# Antibody Fv design against the Grb7 Ras-associating domain

The starting design was an antibody Fv that sat across two loops and the adjoining strands of the Ras-associating domain of human growth factor receptor-bound protein 7 (Grb7). All structures and binding effects here were computed, and none was tested in an experiment.

Target: RPHVVKVYSEDGACRSVEVAAGATARHVCEMLVQRAHALSDETWGLVECHPHLALERGLEDHESVVEVQAAWPVGGDSRFVFRKNFA

Starting design: VH: QVQLQESGPGLVKPSQTLSLTCSFSGFSLSEENVIPGWIRQPSGKGLEWLAYIYWDDEKDYNPSLKSRLTISKDTSKNQVSLKITSVTAADTAVYFCARIAQGALFYWGQGTLVTVSS VL: DIQMTQSTSSLSASVGDRVTITCRASQRIGRFLAWYQQKPGKAVKLLIYYGDNLKSGVPSRFSGSGSGTDYTLTISSLQQEDFATYFCQQMYSDSTTFGQGTKLEIK

Predicted structure:
Amino acid sequence: RPHVVKVYSEDGACRSVEVAAGATARHVCEMLVQRAHALSDETWGLVECHPHLALERGLEDHESVVEVQAAWPVGGDSRFVFRKNFA
Amino acid sequence: QVQLQESGPGLVKPSQTLSLTCSFSGFSLSEENVIPGWIRQPSGKGLEWLAYIYWDDEKDYNPSLKSRLTISKDTSKNQVSLKITSVTAADTAVYFCARIAQGALFYWGQGTLVTVSS
Amino acid sequence: DIQMTQSTSSLSASVGDRVTITCRASQRIGRFLAWYQQKPGKAVKLLIYYGDNLKSGVPSRFSGSGSGTDYTLTISSLQQEDFATYFCQQMYSDSTTFGQGTKLEIK
Repeated sequence: RPHVVKVYSEDGACRSVEVAAGATARHVCEMLVQRAHALSDETWGLVECHPHLALERGLEDHESVVEVQAAWPVGGDSRFVFRKNFA
Repeated sequence: QVQLQESGPGLVKPSQTLSLTCSFSGFSLSEENVIPGWIRQPSGKGLEWLAYIYWDDEKDYNPSLKSRLTISKDTSKNQVSLKITSVTAADTAVYFCARIAQGALFYWGQGTLVTVSS
Repeated sequence: DIQMTQSTSSLSASVGDRVTITCRASQRIGRFLAWYQQKPGKAVKLLIYYGDNLKSGVPSRFSGSGSGTDYTLTISSLQQEDFATYFCQQMYSDSTTFGQGTKLEIK
């Protein structure tokens, strides 16, 4: 059963992405690069942000996006942000 | 350098209002993701969270004390205040101000003792 | 409210010992858990944040572990300066709560 995950850009734009329950952070990043029609060979990453904890954490490629979201604090403005990584 | 310093009355009589102030330096309360709060500790006992105030003036209070607590901030003075109404001896404690960062209370003041006594 | 239970209120150990302090949450809190140290008459210090991240400047003999509801602070080789009370705190809910503390005494 597909899950809907909201992902924000650094400019504040928001997208909804349908993903399978086991979708990885790498897979979601690849979907977002393709939808943006980006031809960059720069590395992109998914970050979970918790403003009410002043906390940000980059997801590792293998992490399940649905499972990460399911563990989020209740009542905060937690979100995923799609960001360029420099490597 | 980040510093937090509590200021309080020392002694408060029962039924009165306890007022505390925390002064901050090394950062501004007007910045996003600055989240100060108050913690207290009765002598020889554990830590009890009281309140947080967020940069957009949203607030969270300890639900067991919520009816008696008011947290506020004054960004022009870079200060956060806490009031506790109708105090009793159970409110005698060391009061700490603190600030959330990276999912924890990264910054703490040294604490100020408030005694509730006739 | 999420209740945090530190079942051991006091324990004694010798310099060089491996010490574990446990904290149990009344529901799953994920990695939203911190550990603090408090020495008598001193300010509270953060040791571990986000479950297992060591705060900069904290000695590497301290480590955090656990998931779900069960969390552990470990001191791998106890030192004289580690005499203190240790508190866990969940940061999962809007009403953050502390464990009651574990006092560590060094013989």

Numbering is sequential along each chain and follows no antibody scheme. Target Leu53 lay at the center, surrounded by heavy-chain Ile100 and light-chain Phe32 and Met91, with its backbone hydrogen-bonded to those of heavy-chain Gln102 and Gly103. Heavy-chain Ile35, Tyr54 and Trp55 covered target Pro51 and His52. Light-chain Tyr50 reached target Glu48, Leu55 and Arg57, while light-chain Tyr92 rested against target Trp72 and Pro73.

1. Heavy-chain P36V was predicted to be tolerated, and the starting sequence remained the working design. Neither proline nor valine made steady contact with the target. Nearby, contacts with target His52 and Leu53 appeared and a backbone hydrogen bond disappeared, with no net benefit.

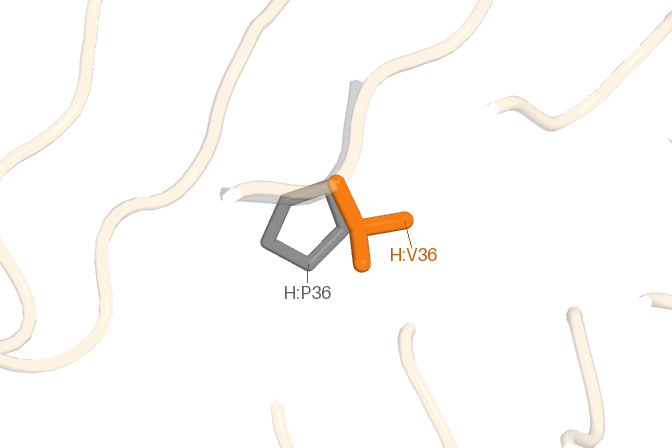
Heavy-chain P36V, with the old side chain gray and the new one orange; target residues, blue in close-ups, are too distant to appear. The close-ups each come from a single predicted structure, whose polar contacts are dashed; a bond that most other predictions lack is treated as absent in the text.

2. Light-chain M91L was slightly more likely to bind, by the model, and became the working design. Both side chains touched target Leu53, which now also met heavy-chain Ile35. The branched, less flexible leucine may have fitted this hydrophobic cluster more snugly.

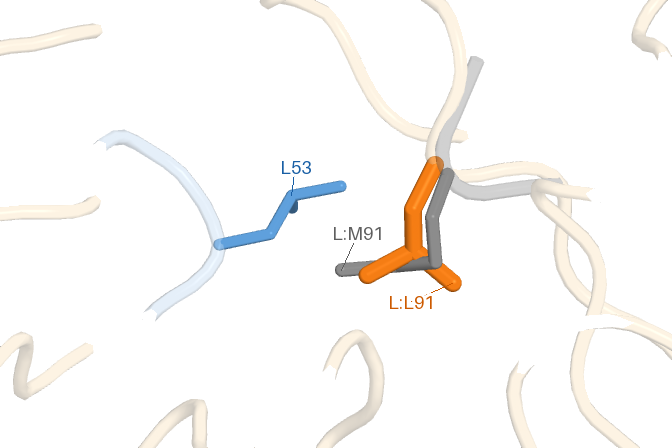
Light-chain M91L beside target Leu53.

3. Heavy-chain G103F/light-chain Y92V was predicted to be severely damaging. Glycine had bonded to the backbone of target Leu53, and tyrosine had covered target Trp72 and Pro73. The candidate could not be placed reliably, so crowding by phenylalanine and loss of the tyrosine ring were only possible causes.

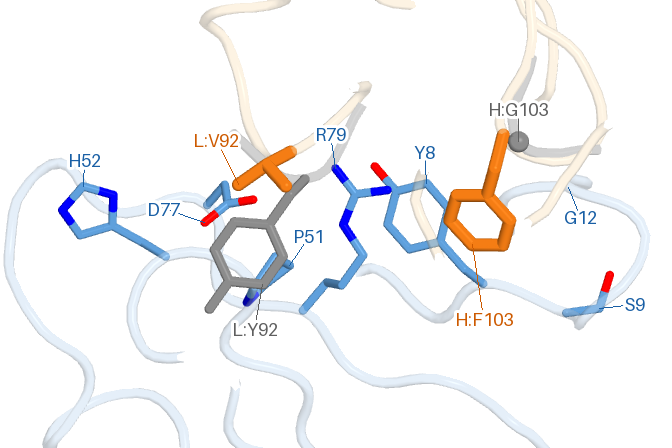
Heavy-chain G103F/light-chain Y92V, with the old binder overlaid on the new pose, near target residues including Pro51, His52 and Asp77.

4. Heavy-chain A101L/light-chain G30S left expected binding about the same and was not kept. Leucine, like alanine, only grazed target Leu53 and Ala54, so its extra bulk apparently found little use. Serine added a contact with target Ala71, while light-chain Tyr50 lost its hydrogen bond to target Glu48.

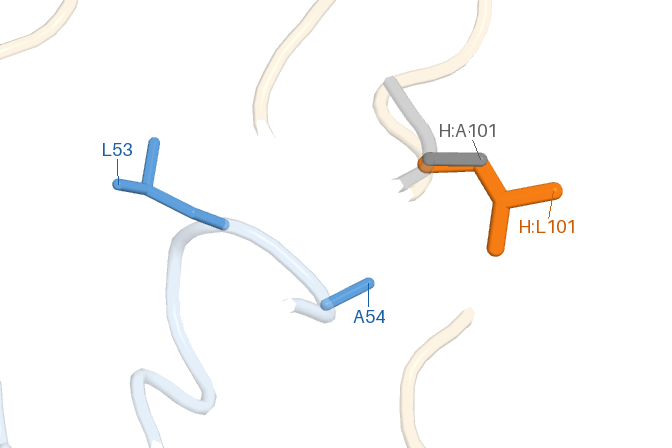
Heavy-chain A101L with target Leu53 and Ala54.

5. Light-chain L91V was expected to give a weaker binder. Valine still touched target Leu53, but that residue lost its contact with heavy-chain Ile35 and its backbone bond to heavy-chain Gln102. The shorter side chain may have supported the cluster less well.

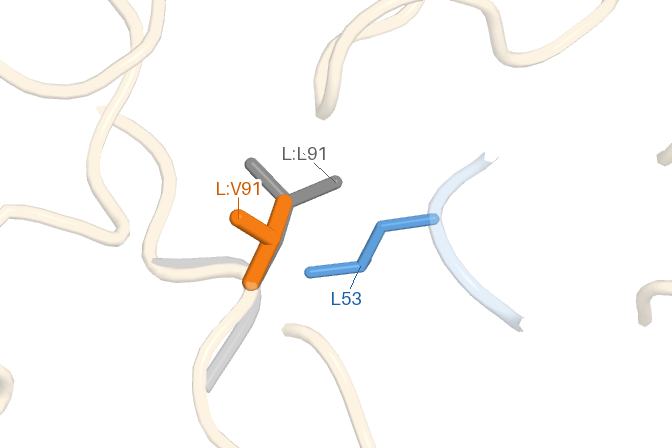
Light-chain L91V next to target Leu53.

6. Heavy-chain N33M/light-chain R31Q made binding less likely, by the model. Asparagine had brushed target Pro51 and Ala54, and arginine had sat near the similarly charged target Arg57. Neither replacement held a contact. Any relief from repulsion was apparently outweighed, perhaps by hydrogen bonds lost elsewhere to target Glu48 and Leu53.

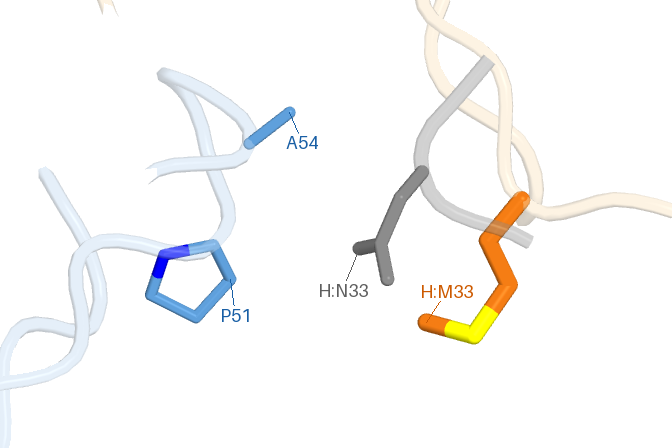
Heavy-chain N33M with target Pro51 and Ala54.

7. Heavy-chain A101V/light-chain Y50N was predicted to be tolerated but was not adopted. Valine stayed as marginal as alanine. Asparagine kept tyrosine's contact with target Leu55 but gave up target Glu48 and Arg57. New contacts from light-chain Arg31 and Phe32 to that strand region may have compensated.

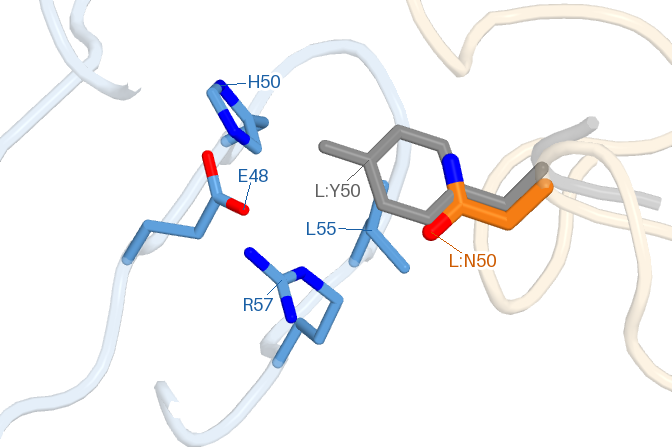
Light-chain Y50N with target Glu48, His50, Leu55 and Arg57.

8. With heavy-chain W55L/light-chain Y50E, a much weaker binder was expected. Leucine lost tryptophan's packing against target Pro51, and glutamate retained only target Leu55 among tyrosine's partners. Removing an aromatic face from the proline, or placing an acid near target Glu48, could each have hurt, but neither mutation was tried alone.

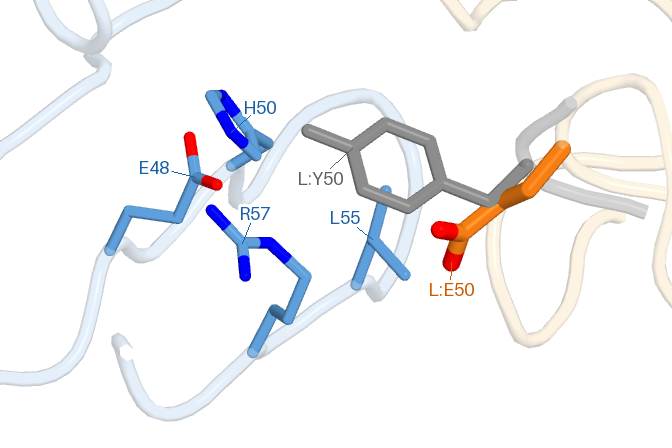
Light-chain Y50E with target Glu48, His50, Leu55 and Arg57.

9. Light-chain G30S/L91V was about as likely to bind as the working design, by the model, and was set aside. Valine still met target Leu53, and serine again reached target Ala71, which glycine had not. Since L91V alone had been damaging, serine seemed to offset it, despite bringing no net gain in candidate 4.

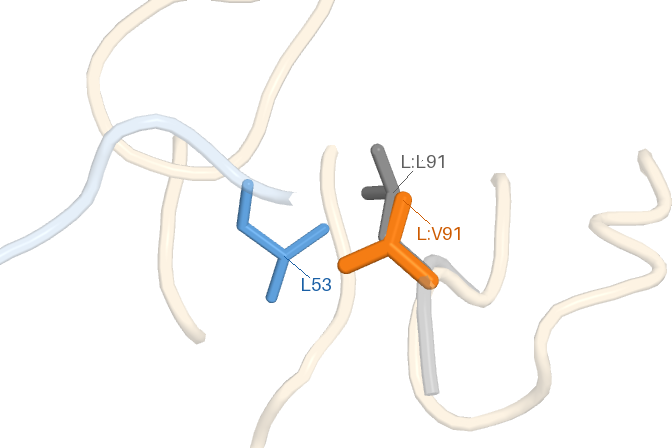
Light-chain L91V and target Leu53.

10. Light-chain F32Y/Y50N was predicted to be neutral and was not retained. Tyr32 preserved the ring's packing against target His50, Leu53, Trp72 and Pro73 and added a hydrogen bond to that histidine. Asn50 again lost target Glu48 and Arg57, and two hydrogen bonds to the target backbone also went, so gains and losses may have canceled.

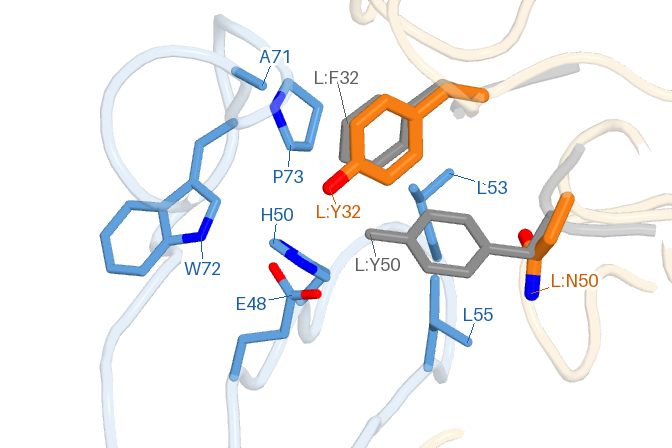
Light-chain F32Y/Y50N amid target residues including Glu48, His50, Leu53 and Leu55.

11. Heavy-chain N33L was expected to bind about equally well, and the working design stood. Leucine packed against target Pro51, which asparagine had only brushed. This nonpolar pairing was perhaps balanced by contacts lost elsewhere with target Leu53 and Glu48.

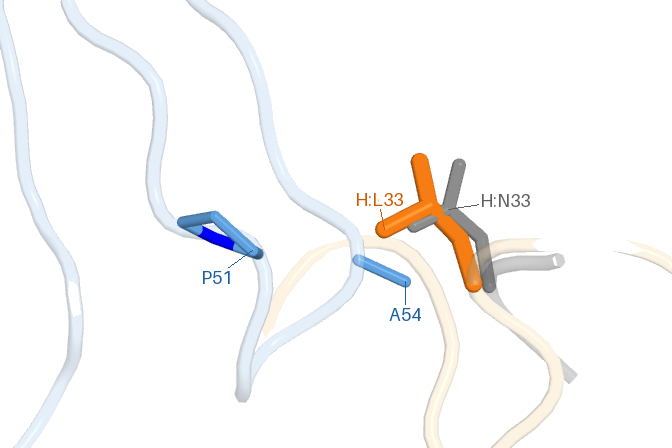
Heavy-chain N33L near target Pro51 and Ala54.

12. Heavy-chain I100L/light-chain L91E was far less likely to bind, by the model. Both original residues had pressed against target Leu53, and no dependable pose emerged without them. Burying a charged glutamate beside a leucine would probably be costly, although the altered shape at heavy-chain position 100 may have contributed.

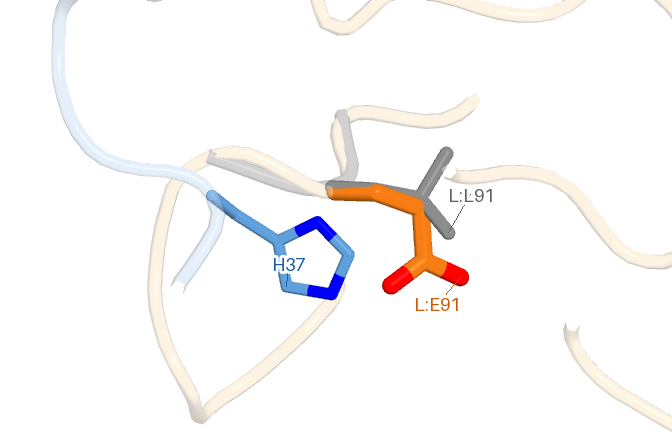
Light-chain L91E near target His37, with the old binder overlaid on the new pose.

13. Heavy-chain Q102W/light-chain Y92F was predicted to be damaging. Tryptophan kept glutamine's backbone bond to target Ala54 but not the one to target Leu53. Phenylalanine still covered target Trp72 and Pro73 but lacked tyrosine's hydrogen bond to the backbone there. The loss of polar anchors offered a plausible explanation, without singling out either mutation.

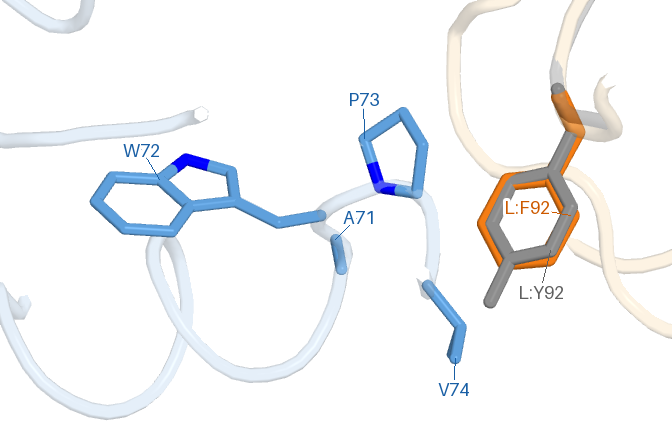
Light-chain Y92F with target Ala71, Trp72, Pro73 and Val74.

14. Light-chain I29V/D94K was expected to give a stronger binder, and both mutations entered the working design. Position 29 had no steady contact before or after. Aspartate had none either, whereas lysine lay against target His52 and Gly75 and hydrogen-bonded to the glycine's backbone. Its reach, or removal of an acid near the loop bearing target Asp77, may have helped.

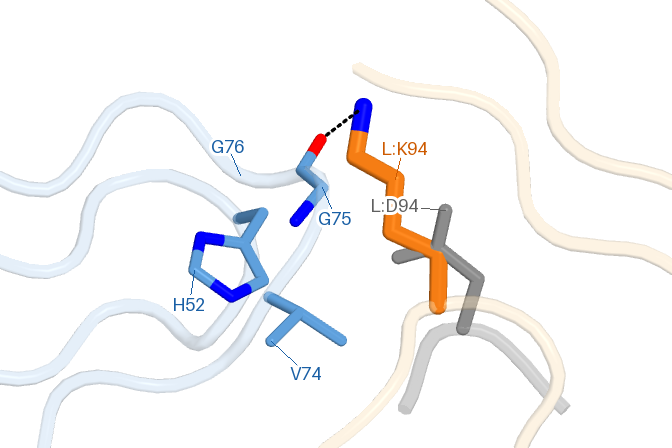
Light-chain D94K with target His52, Val74, Gly75 and Gly76.

15. Light-chain K94S was predicted to be tolerated, and lysine stayed. Serine gave up target His52 and Gly75 and only skimmed target Val74. Lysine's contacts therefore seemed dispensable, suggesting that the preceding gain owed more to removing aspartate or to light-chain I29V.

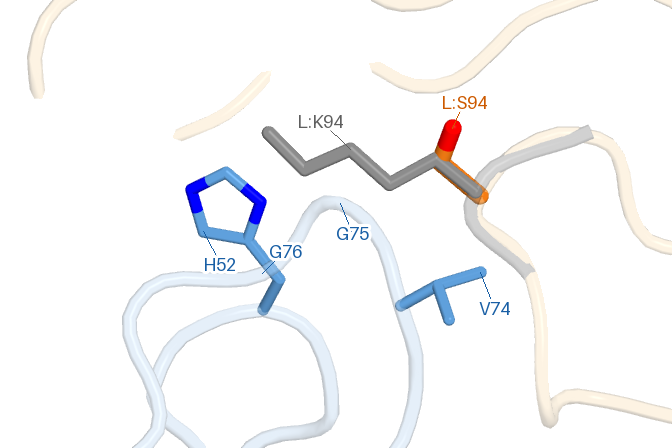
Light-chain K94S with target His52, Val74, Gly75 and Gly76.

16. Heavy-chain E58N made binding neither more nor less likely, by the model, and was dropped. Neither side chain engaged the target steadily. Although target Asp77 lay nearby, removing this negative charge brought no evident benefit.

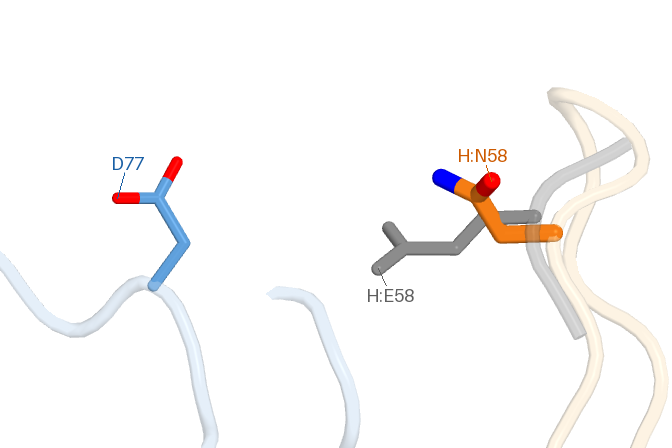
Heavy-chain E58N near target Asp77.

17. Heavy-chain P36V/F106Y was predicted to be neutral and was not carried forward. Both positions lacked steady target contacts before and after. As in candidate 1, heavy-chain Gln102 lost its backbone bond to target Leu53 without apparent cost.

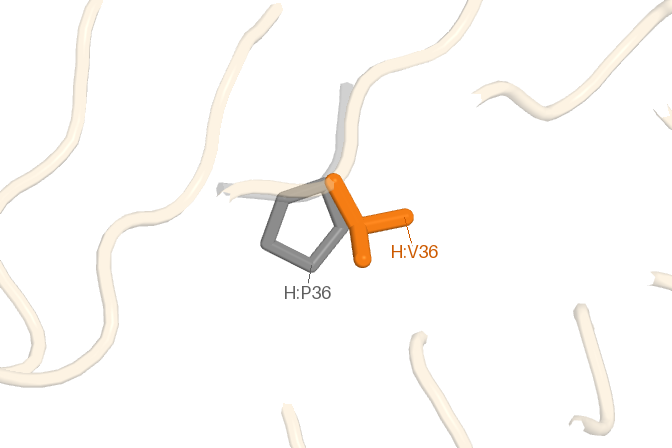
Heavy-chain P36V, with no target residue close enough to show.

18. Heavy-chain D56N/light-chain D52S was predicted to be slightly advantageous and became the working design. Neither position touched the target steadily in either form, so contacts did not explain the gain. Removing two negative charges might have acted through longer-range electrostatics or loop shape.

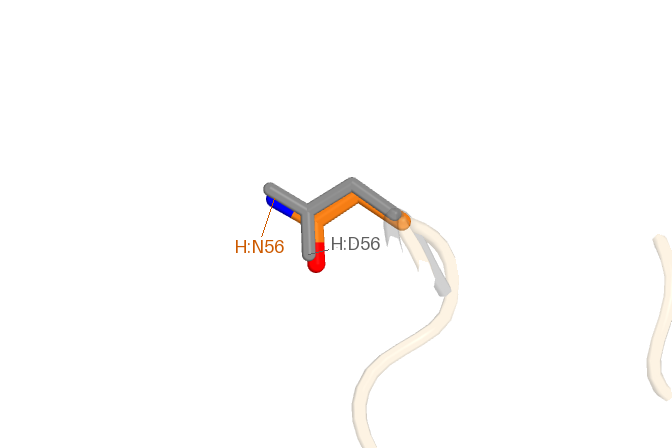
Heavy-chain D56N, with no target residue within drawing range.

19. Heavy-chain I100H was expected to yield a weaker binder, so isoleucine was kept. Isoleucine had packed against target Leu53, whereas histidine made only glancing contact with it and target Ala54. A flat, more polar ring probably suited this hydrophobic spot less well.

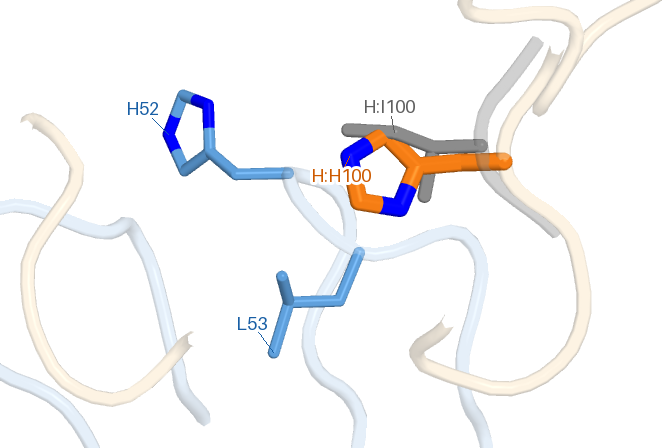
Heavy-chain I100H with target His52 and Leu53.

The best design overall was candidate 18, carrying heavy-chain D56N and light-chain I29V/D52S/M91L/D94K. By the model, it was far more likely to bind than the starting design, and its interface was predicted with confidence.

Final design: VH: QVQLQESGPGLVKPSQTLSLTCSFSGFSLSEENVIPGWIRQPSGKGLEWLAYIYWNDEKDYNPSLKSRLTISKDTSKNQVSLKITSVTAADTAVYFCARIAQGALFYWGQGTLVTVSS VL: DIQMTQSTSSLSASVGDRVTITCRASQRVGRFLAWYQQKPGKAVKLLIYYGSNLKSGVPSRFSGSGSGTDYTLTISSLQQEDFATYFCQQLYSKSTTFGQGTKLEIK

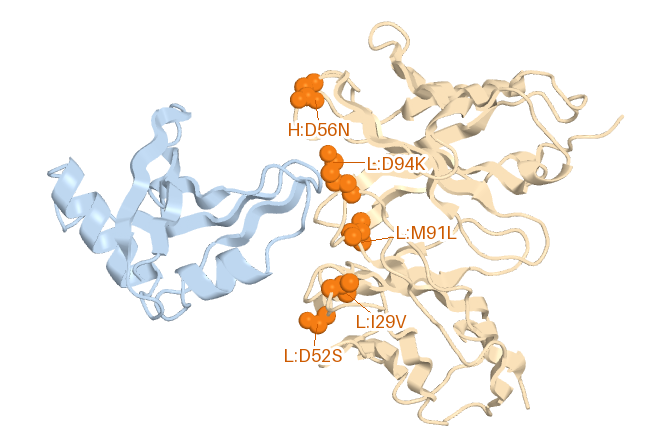
The final complex, with the target pale blue, the binder pale orange and side chains that differ from the start as orange spheres.

The predictions favored a binder that enclosed target Leu53 in nonpolar side chains: heavy-chain Ile35 and Ile100, an aromatic ring at light-chain position 32, and leucine at light-chain position 91. Heavy-chain Gln102 and Gly103 supplied backbone hydrogen bonds. Around this center, the best design kept heavy-chain Tyr54 and Trp55 on target His52 and Pro51, and light-chain Tyr92 both packing against and hydrogen-bonding to the target loop from Trp72 to Val74.

The edges were more permissive: light-chain position 94 accepted lysine or serine, and light-chain position 50 accepted asparagine in paired mutations. Candidates that shed peripheral aspartates were favored, though removing an acid did not always help. The predictions argued against polar or shorter side chains around target Leu53. On the less certain evidence of paired mutations, they also disfavored bulk at heavy-chain positions 102 and 103, glutamate at light-chain positions 50 and 91, and replacing heavy-chain Trp55 or light-chain Tyr92.